# Residue swaps in an antibody Fv against a Klebsiella LysR family regulator

The target was a LysR family transcriptional regulator from Klebsiella pneumoniae, possibly a single domain of it.

Target sequence: MREELDFKSLRFFSALYRLGNVSPAADALDISQPTGSLLLKKLRDHFADPLFVRVGQRMIPTPRADAIAPHHLDSSPACR

Starting Fv, numbered sequentially along each chain: VH: QVQLVQSGAEVKKPGASVKVSCKASGYTSTNYIIHWVRQAPGQGLEWMGRIIFYDGNTKYAPRLQDRVTMTRDTSTSTVYMELSSLRSEDTAVYYCASSEGDPDYWGQGTTVTVSS VL: DVVMTQSPLSLPVTLGQPASISCKSSQSLDDLEGDTLLNWFQQRPGQSPRRLIYQASSRAPGVPDRFSGSGSGTDFTLKISRVEAEDVGVYYCLQSLETPYLFGQGTRLEIK

Predicted structure:
Amino acid sequence: MREELDFKSLRFFSALYRLGNVSPAADALDISQPTGSLLLKKLRDHFADPLFVRVGQRMIPTPRADAIAPHHLDSSPACR
Amino acid sequence: QVQLVQSGAEVKKPGASVKVSCKASGYTSTNYIIHWVRQAPGQGLEWMGRIIFYDGNTKYAPRLQDRVTMTRDTSTSTVYMELSSLRSEDTAVYYCASSEGDPDYWGQGTTVTVSS
Amino acid sequence: DVVMTQSPLSLPVTLGQPASISCKSSQSLDDLEGDTLLNWFQQRPGQSPRRLIYQASSRAPGVPDRFSGSGSGTDFTLKISRVEAEDVGVYYCLQSLETPYLFGQGTRLEIK
Repeated sequence: MREELDFKSLRFFSALYRLGNVSPAADALDISQPTGSLLLKKLRDHFADPLFVRVGQRMIPTPRADAIAPHHLDSSPACR
Repeated sequence: QVQLVQSGAEVKKPGASVKVSCKASGYTSTNYIIHWVRQAPGQGLEWMGRIIFYDGNTKYAPRLQDRVTMTRDTSTSTVYMELSSLRSEDTAVYYCASSEGDPDYWGQGTTVTVSS
Repeated sequence: DVVMTQSPLSLPVTLGQPASISCKSSQSLDDLEGDTLLNWFQQRPGQSPRRLIYQASSRAPGVPDRFSGSGSGTDFTLKISRVEAEDVGVYYCLQSLETPYLFGQGTRLEIK
């Protein structure tokens, strides 16, 4: 049984996808770096995928993360 | 190629404000962060704050937060740093810099001189 | 705040000899992702700074291999194996773990 992702985790996914590192993504959401890392762990567990891997100075999205970004599962029209 | 081009040198009186621009070109998206860093004559580097370009979100160094404002204009891909209530110790070279990846990019610097 | 302290502040070096610069942080720069968020910058006379090292030990693109970084936790070192004339300038460490981002005081490298 897999828990549904909360809005905070999806906001973090979007920030990390845009900004390329946990520290600036956490900073953008006004949360601590350790909290950002825990949210990333939660996302990885939910999607059973690394979602982001370190390449040089940035964390680069995996193909699974690229597929999620255009079609945010919990970013339905009600939040637009 | 990414390029950050800053506005020209400024001479200001104490108590005035200065607004320095940093025009970004060569980015393929709006997913970048512009940092402002200043350097007083003969001194080290001081981080002033950063603006996230896509939403305008800002954070400022605590020592400057009462006097600094950063904004962006999405139509011109330009960020601005405004420092108010200028003092002589604000005399410095002001840099904008991008930290989004390999390599990092720095503007050429803008000299601001505060004198009577 | 994560404060950075560099030593020495002035480093005269004979051309072709090694140089070593130390940086200490007030808190660990190791994150939960296994990265160490310590950077080294070089500022040549009259130029904007440029990044030399990221993640404590990784060279930025285009940086010669005579530059190397090491360390973890709170203690970090930048080494230049053989100093060249173009290496004259000021070197800064910077933590990128959390805002406000703080630089070390700088180390001025000169050829004696």

However plausible, the structures and binding effects described here were computed, never measured.

## Step 1: heavy-chain Ile52Leu and Tyr54Leu

For the heavy-chain Ile52Leu and Tyr54Leu variant, predicted binding was far worse than for the starting sequence. In CDR-H2, Ile52 had rested against target Leu19 and Ala28, and Tyr54 against target Arg18. The variant could not be placed reliably, leaving no new contacts to interpret, and the start remained the parent sequence.

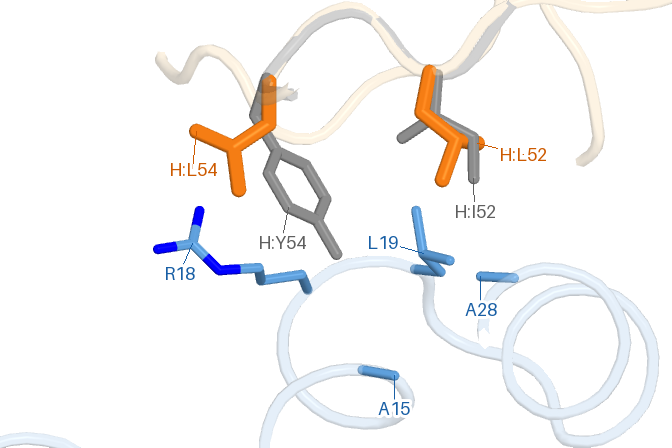
Heavy-chain Ile52Leu and Tyr54Leu overlaid on the earlier pose near target Arg18, Leu19 and Ala28, with old side chains gray, new ones orange and target residues blue. Here and below, any dashes link polar atoms that lie close in one sampled model; the text goes by what most predictions agree on, which may be fewer bonds.

## Step 2: heavy-chain Tyr54Trp and light-chain Leu37Glu

By the model's reckoning, heavy-chain Tyr54Trp with light-chain Leu37Glu made a stronger binder than the parent sequence. The larger indole kept the contact with target Arg18 and reached Leu19 too. Glu37 hydrogen-bonded to target Ser23, which leucine had only grazed. Either the broader packing or the new partner for the hydroxyl could have helped, and both swaps were kept.

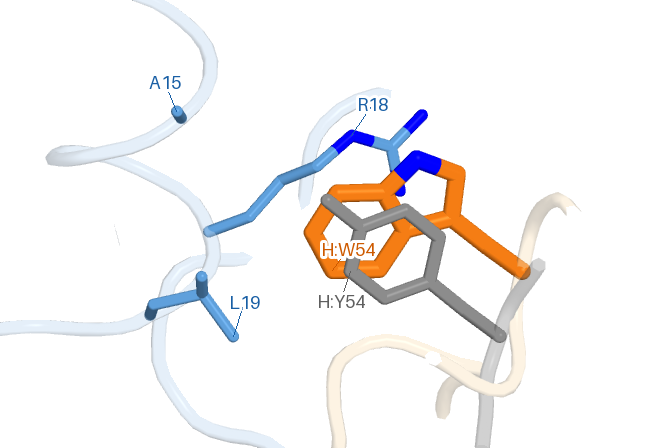
Heavy-chain Tyr54Trp beside target Ala15, Arg18 and Leu19.

## Step 3: heavy-chain Asn57Ala and Asp104Asn

The heavy-chain Asn57Ala and Asp104Asn variant was assessed next, and its computed binding was much weaker. Asn57 had only brushed target Ala28, and Asp104 target Gln57. Such marginal contacts did not explain the loss, and no dependable pose emerged. Neither swap was kept.

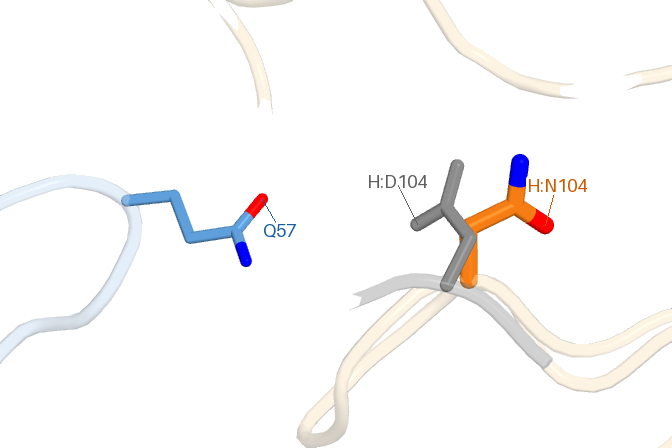
Heavy-chain Asp104Asn near target Gln57.

## Step 4: heavy-chain Trp54His and Lys59Asn

With heavy-chain Trp54His and Lys59Asn, the modelled interface bound worse. The smaller histidine still met target Arg18 but missed Leu19. Lys59 had formed salt bridges with target Asp27 and Asp30, whereas neutral asparagine offered only a hydrogen bond to Asp27. Lost packing and lost charge pairing were both plausible costs, and the parent sequence stood.

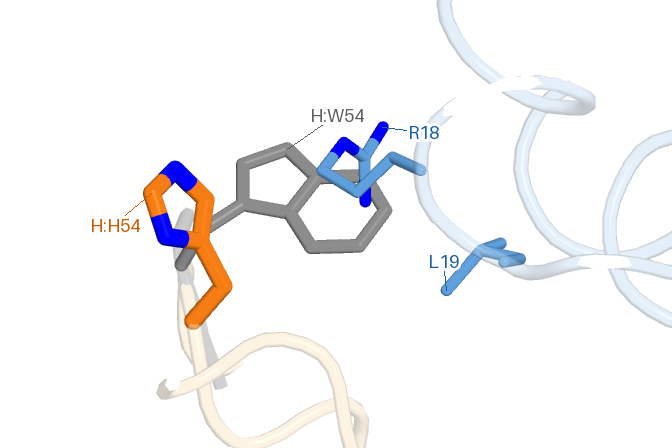
Heavy-chain Trp54His beside target Arg18 and Leu19.

## Step 5: heavy-chain Thr28Glu and Ile52Val

The model judged the heavy-chain Thr28Glu and Ile52Val variant a weaker binder than the parent sequence. Glu28 lost threonine's glancing contacts with target Asp74, Pro77 and Arg80, while Val52 still touched target Ala28. The pose shifted, and target Asp27 lost its salt bridge to heavy-chain Lys59 and came near heavy-chain Glu100, probably a repulsive arrangement. Both swaps were dropped.

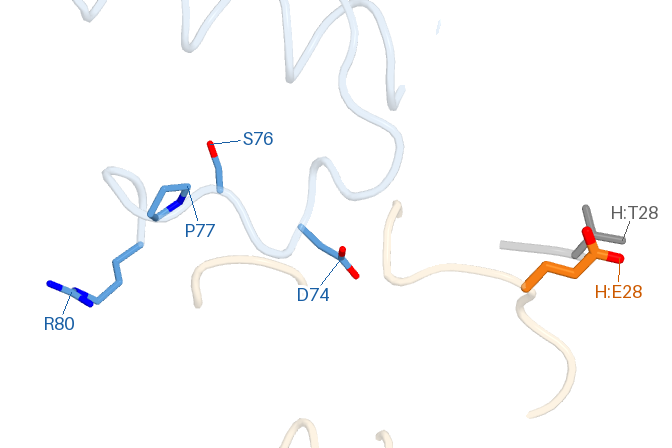
Heavy-chain Thr28Glu near target Asp74, Pro77 and Arg80.

## Step 6: heavy-chain Arg50Tyr and light-chain Glu33Tyr

Here the variant carried heavy-chain Arg50Tyr and light-chain Glu33Tyr, and its predicted binding was far weaker. Salt bridges had joined Arg50 to target Asp27 and Glu33 to target Arg44. Without them the Fv sat differently, with Tyr50 against target Val55 and Tyr33 among target Asn21, Val22, Arg54, Gln57 and Met59. That extensive packing apparently could not replace the charge pairs, and the variant was discarded.

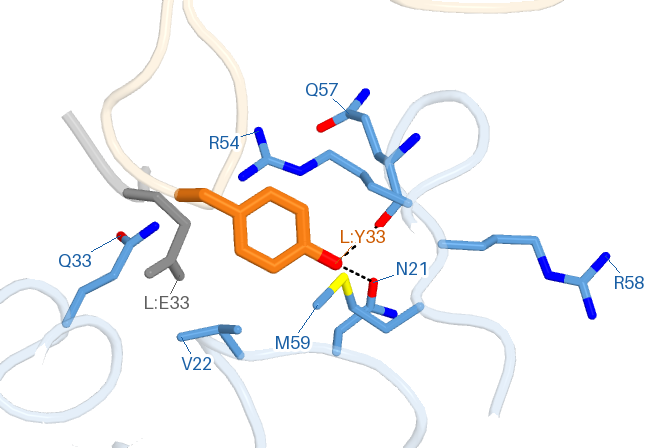
Light-chain Glu33Tyr among target Asn21, Val22, Arg54, Gln57 and Met59, with the old binder overlaid on the new pose.

## Step 7: light-chain Ser96Leu and Thr99Lys

For light-chain Ser96Leu with Thr99Lys, computed binding was worse. Position 96 skimmed target Ser23 before and after. Lys99 went beyond threonine's hydrogen bond to target Asp27, forming salt bridges with Asp27 and Asp30. However, the pose moved and heavy-chain Lys59 lost its own bridge to Asp27, suggesting that the lysines competed for one acidic patch. Neither swap went forward.

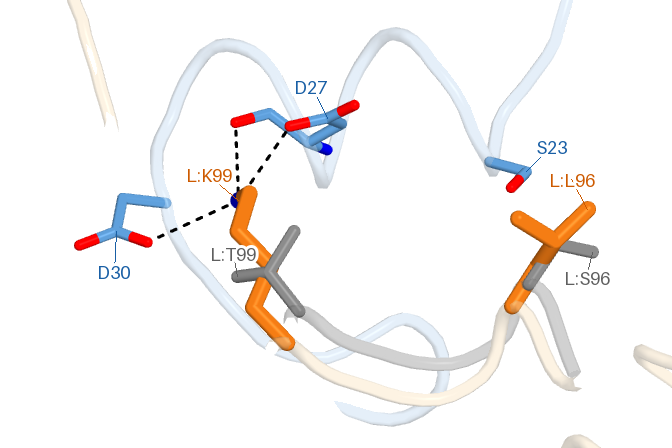
Light-chain Ser96Leu and Thr99Lys near target Ser23, Asp27 and Asp30, with the old binder overlaid on the new pose.

## Step 8: heavy-chain Gly26Leu and Ser29Val

By the model's estimate, heavy-chain Gly26Leu with Ser29Val gave a much weaker binder. Position 26 made no lasting target contact in either form, and Val29 lost serine's contact with target Asp74. Heavy-chain Trp54 also slipped off target Leu19. These changes seemed small for such a drop, so losing a flexible glycine may have strained CDR-H1. The parent sequence was retained.

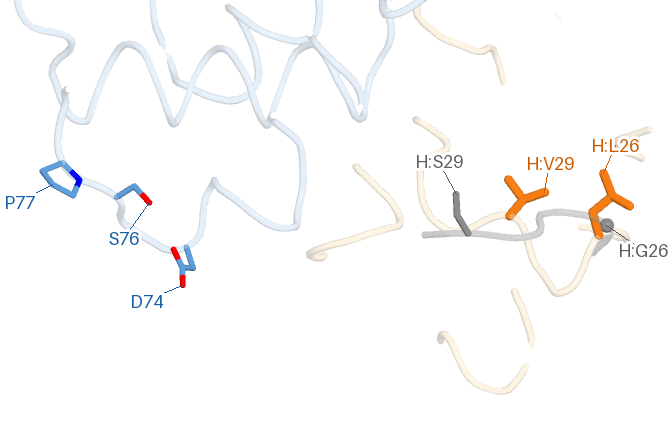
Heavy-chain Gly26Leu and Ser29Val near target Asp74, Ser76 and Pro77.

## Step 9: heavy-chain Ser29Gln and light-chain Thr99Ile

Next came heavy-chain Ser29Gln with light-chain Thr99Ile, whose expected binding fell far below that of the parent sequence. Ser29 had lain against target Asp74, and Thr99 had hydrogen-bonded to target Asp27, which an isoleucine side chain cannot do. Without a trustworthy pose the cause stayed uncertain, and both swaps were dropped.

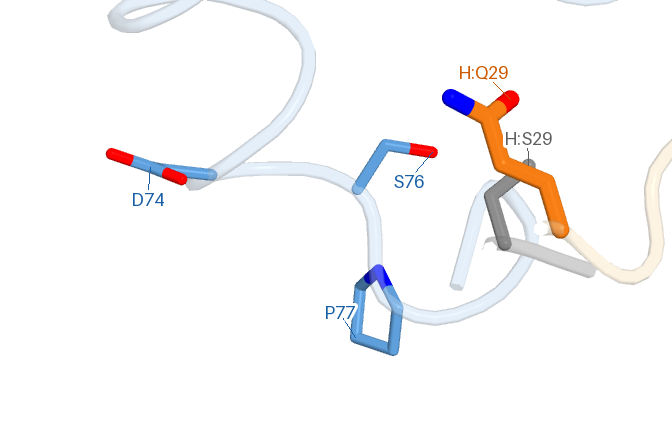
Heavy-chain Ser29Gln near target Asp74, Ser76 and Pro77.

## Step 10: light-chain Glu33Asp

With light-chain Glu33Asp alone, the interface was predicted to bind worse. Aspartate kept the hydrogen bond to target Ser37 but lost the packing against Val22 and the salt bridge to Arg44. Since the charge was unchanged and the side chain one methylene shorter, reach probably mattered. Glutamate stayed.

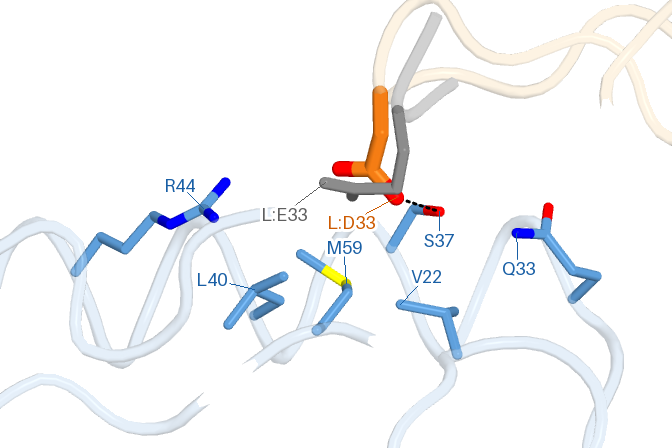
Light-chain Glu33Asp near target Val22, Ser37 and Arg44.

## Step 11: heavy-chain Asn57Gln and light-chain Leu97Tyr

The model rated heavy-chain Asn57Gln with light-chain Leu97Tyr a stronger binder than the parent sequence. Where asparagine had scarcely reached target Ala28, the longer glutamine lay against it and hydrogen-bonded to its backbone. Tyr97 kept leucine's packing against target Gln33, and its backbone regained a hydrogen bond to target Ser23. Either swap could have been responsible, and both were carried forward.

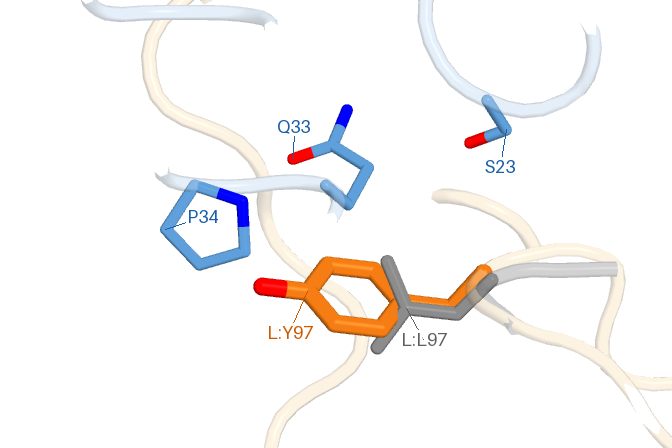
Light-chain Leu97Tyr beside target Ser23, Gln33 and Pro34.

## Step 12: light-chain Tyr54Ser

Light-chain Tyr54Ser was assessed on its own, and its computed binding was stronger. This framework tyrosine had covered target Gly56 and Gln57, whereas serine touched only Gln57. Meanwhile, the backbone of heavy-chain Ser99 gained a hydrogen bond to target Gln57, and heavy-chain Trp54 recovered target Leu19, lost in the previous step. Removing the ring perhaps let the target loop settle better. Serine joined the parent sequence.

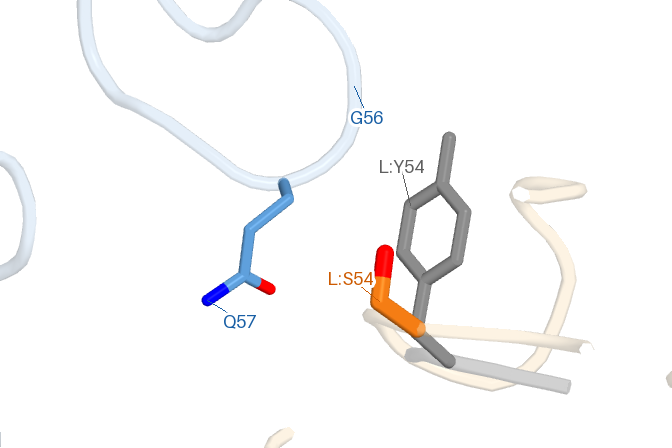
Light-chain Tyr54Ser beside target Gly56 and Gln57.

## Step 13: heavy-chain Ser29Thr and light-chain Asp31His

For heavy-chain Ser29Thr with light-chain Asp31His, modelled binding was worse. Thr29 made fuller contact with target Ser75 than serine had. His31 kept aspartate's hydrogen bond to target Gln33, added one to Ser23, and leaned on Val22 and Gln33. Losses elsewhere may have outweighed this, since heavy-chain Trp54 left target Leu19 and light-chain Glu33 left target Leu40. Neither swap was kept.

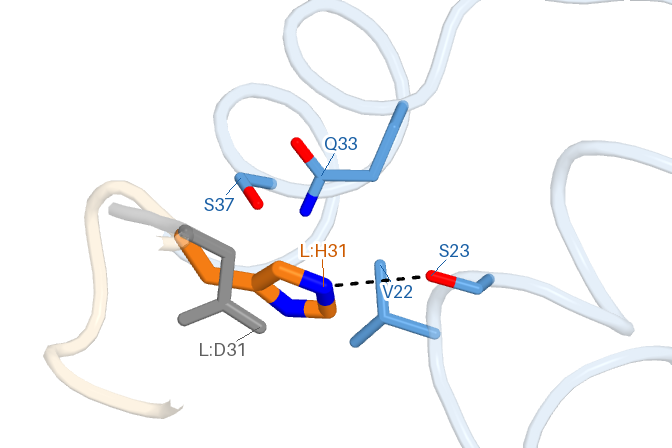
Light-chain Asp31His near target Val22, Ser23 and Gln33.

## Step 14: light-chain Asp31Thr and Thr99Pro

By the model's account, light-chain Asp31Thr with Thr99Pro made a stronger binder. Each traded a hydrogen bond for packing, Thr31 against target Gln33 and Pro99 against target Asp27. Light-chain Glu33 also regained target Val22, and light-chain Glu37 its hydrogen bond to target Ser23. Less charge crowding in the acidic CDR-L1, or a stiffer CDR-L3, might have contributed. Both swaps were adopted.

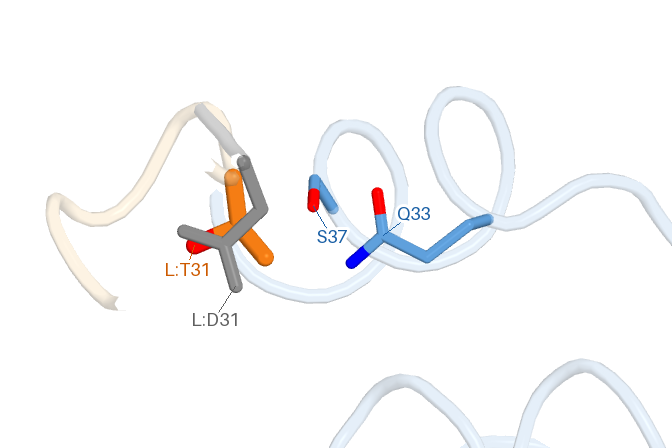
Light-chain Asp31Thr near target Gln33 and Ser37.

## Step 15: heavy-chain Ser99Glu and light-chain Pro99Phe

This variant combined heavy-chain Ser99Glu and light-chain Pro99Phe, and its predicted binding was weaker than that of the parent sequence. The glutamate met target Pro24 but lacked serine's backbone hydrogen bond to target Gln57. Phenylalanine sat against target Asp27 as proline had, while the light-chain contacts just regained with target Val22 and Ser23 disappeared. The added bulk may have disturbed the fit, and both swaps were dropped.

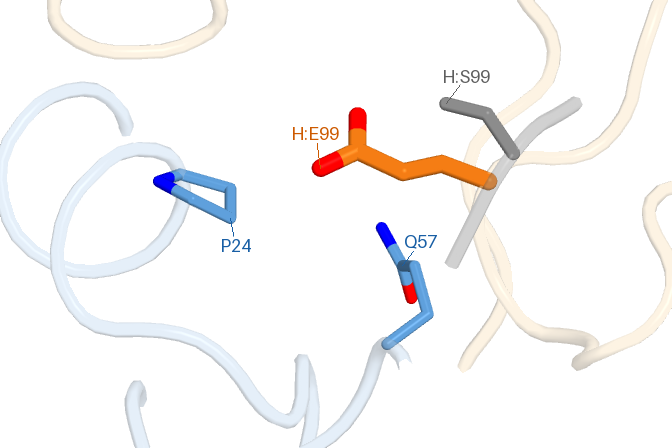
Heavy-chain Ser99Glu near target Pro24 and Gln57.

## Step 16: heavy-chain Arg50Ala and Asp102Ser

With heavy-chain Arg50Ala and Asp102Ser, the interface was computed to bind far worse. Ser102 touched target Gln57 as aspartate had, but Ala50 lost arginine's salt bridge to target Asp27, and heavy-chain Lys59 let go of Asp27 too. Stripping that carboxylate of its positive partners was the likeliest cause, though the swaps were not tested separately. The parent sequence stood.

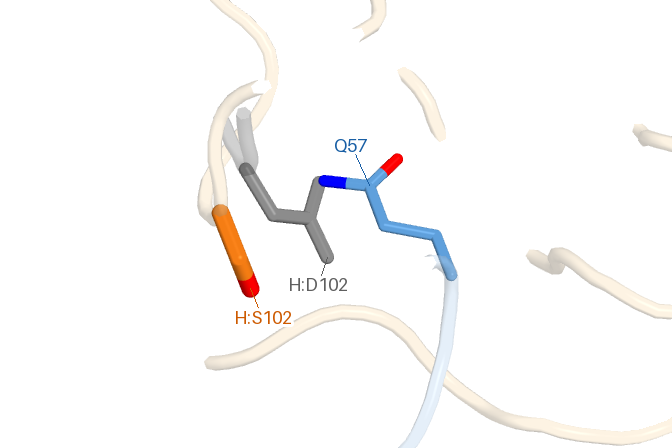
Heavy-chain Asp102Ser beside target Gln57.

## Step 17: heavy-chain Arg50Glu and Trp54Phe

The model found the heavy-chain Arg50Glu and Trp54Phe variant a weaker binder. Glu50 put a negative charge beside target Asp27 in place of a salt bridge. Phe54 only grazed target Arg18, where tryptophan had covered both Arg18 and Leu19. Repulsion and thinner packing could each have hurt, and neither swap was retained.

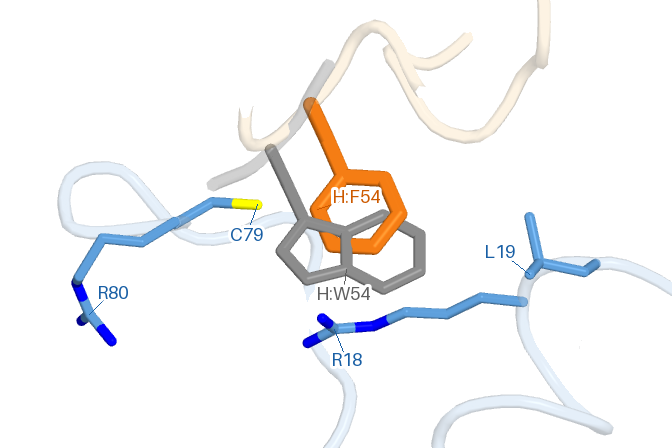
Heavy-chain Trp54Phe with target Arg18, Leu19, Cys79 and Arg80.

## Step 18: heavy-chain Thr28Ala and light-chain Tyr97Phe

Heavy-chain Thr28Ala and light-chain Tyr97Phe were assessed together, and predicted binding was about on par with the parent sequence. The alanine gave up only faint contacts with target Asp74 and Ser76. Phe97 lost tyrosine's hydrogen bond to target Gln33 but still lay against it, reached Pro34, and kept the backbone bond to Ser23. The hydroxyl therefore seemed dispensable, but the parent sequence stayed unchanged.

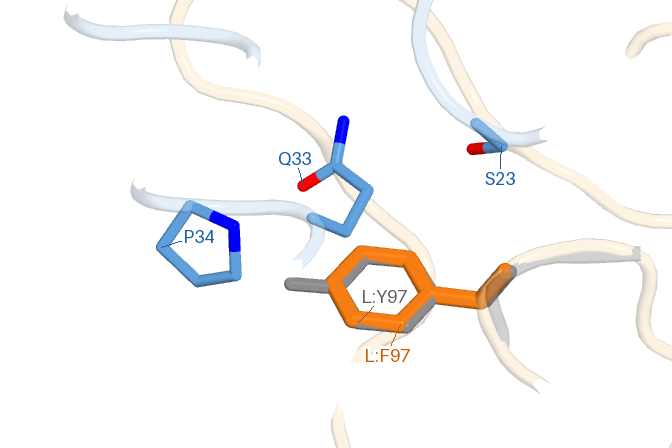
Light-chain Tyr97Phe beside target Ser23, Gln33 and Pro34.

## The swaps carried forward and what the target favored

The best design came from step 14 and was predicted to bind far better than the start, with a confidently modelled interface. It carried heavy-chain Tyr54Trp and Asn57Gln, plus light-chain Asp31Thr, Leu37Glu, Tyr54Ser, Leu97Tyr and Thr99Pro.

Final Fv: VH: QVQLVQSGAEVKKPGASVKVSCKASGYTSTNYIIHWVRQAPGQGLEWMGRIIFWDGQTKYAPRLQDRVTMTRDTSTSTVYMELSSLRSEDTAVYYCASSEGDPDYWGQGTTVTVSS VL: DVVMTQSPLSLPVTLGQPASISCKSSQSLDTLEGDTELNWFQQRPGQSPRRLISQASSRAPGVPDRFSGSGSGTDFTLKISRVEAEDVGVYYCLQSYEPPYLFGQGTRLEIK

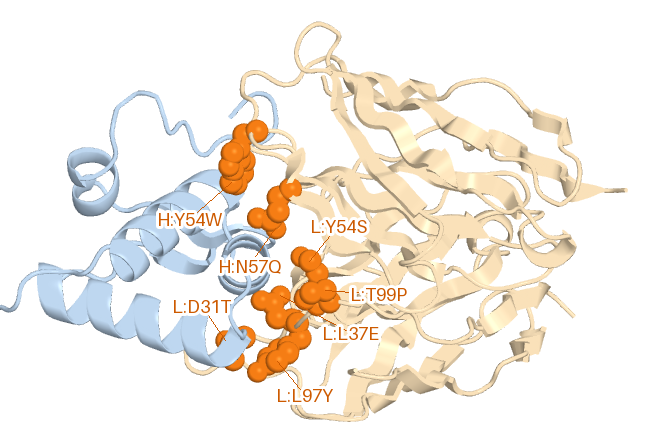
The final complex, with the target pale blue, the binder pale orange and side chains that differ from the start as orange spheres.

On the heavy chain, the predictions favored positive side chains at Arg50 and Lys59, facing the acidic patch of target Asp27 and Asp30. They also favored a broad aromatic, Trp54, across target Arg18 and Leu19, and an amide long enough to reach the target Ala28 backbone, Gln57.

On the light chain, they favored the reach of Glu33 toward target Val22 and Ser37, although its salt bridge to Arg44 was absent from the final model, and a small Ser54 beside target Gln57. Only these two preferences rested on single swaps. Paired swaps supported a hydrogen-bond acceptor at Glu37 for target Ser23, compact Thr31 and an aromatic at position 97 against target Gln33, and Pro99 against target Asp27.

The predictions disfavored variants that removed the positive charges facing target Asp27, crowded in another lysine there, shrank heavy-chain Trp54, or enlarged heavy-chain positions 26, 28 or 29. Extra contacts at a swapped residue were a poor guide alone, and had to be weighed against what the rest of the interface lost.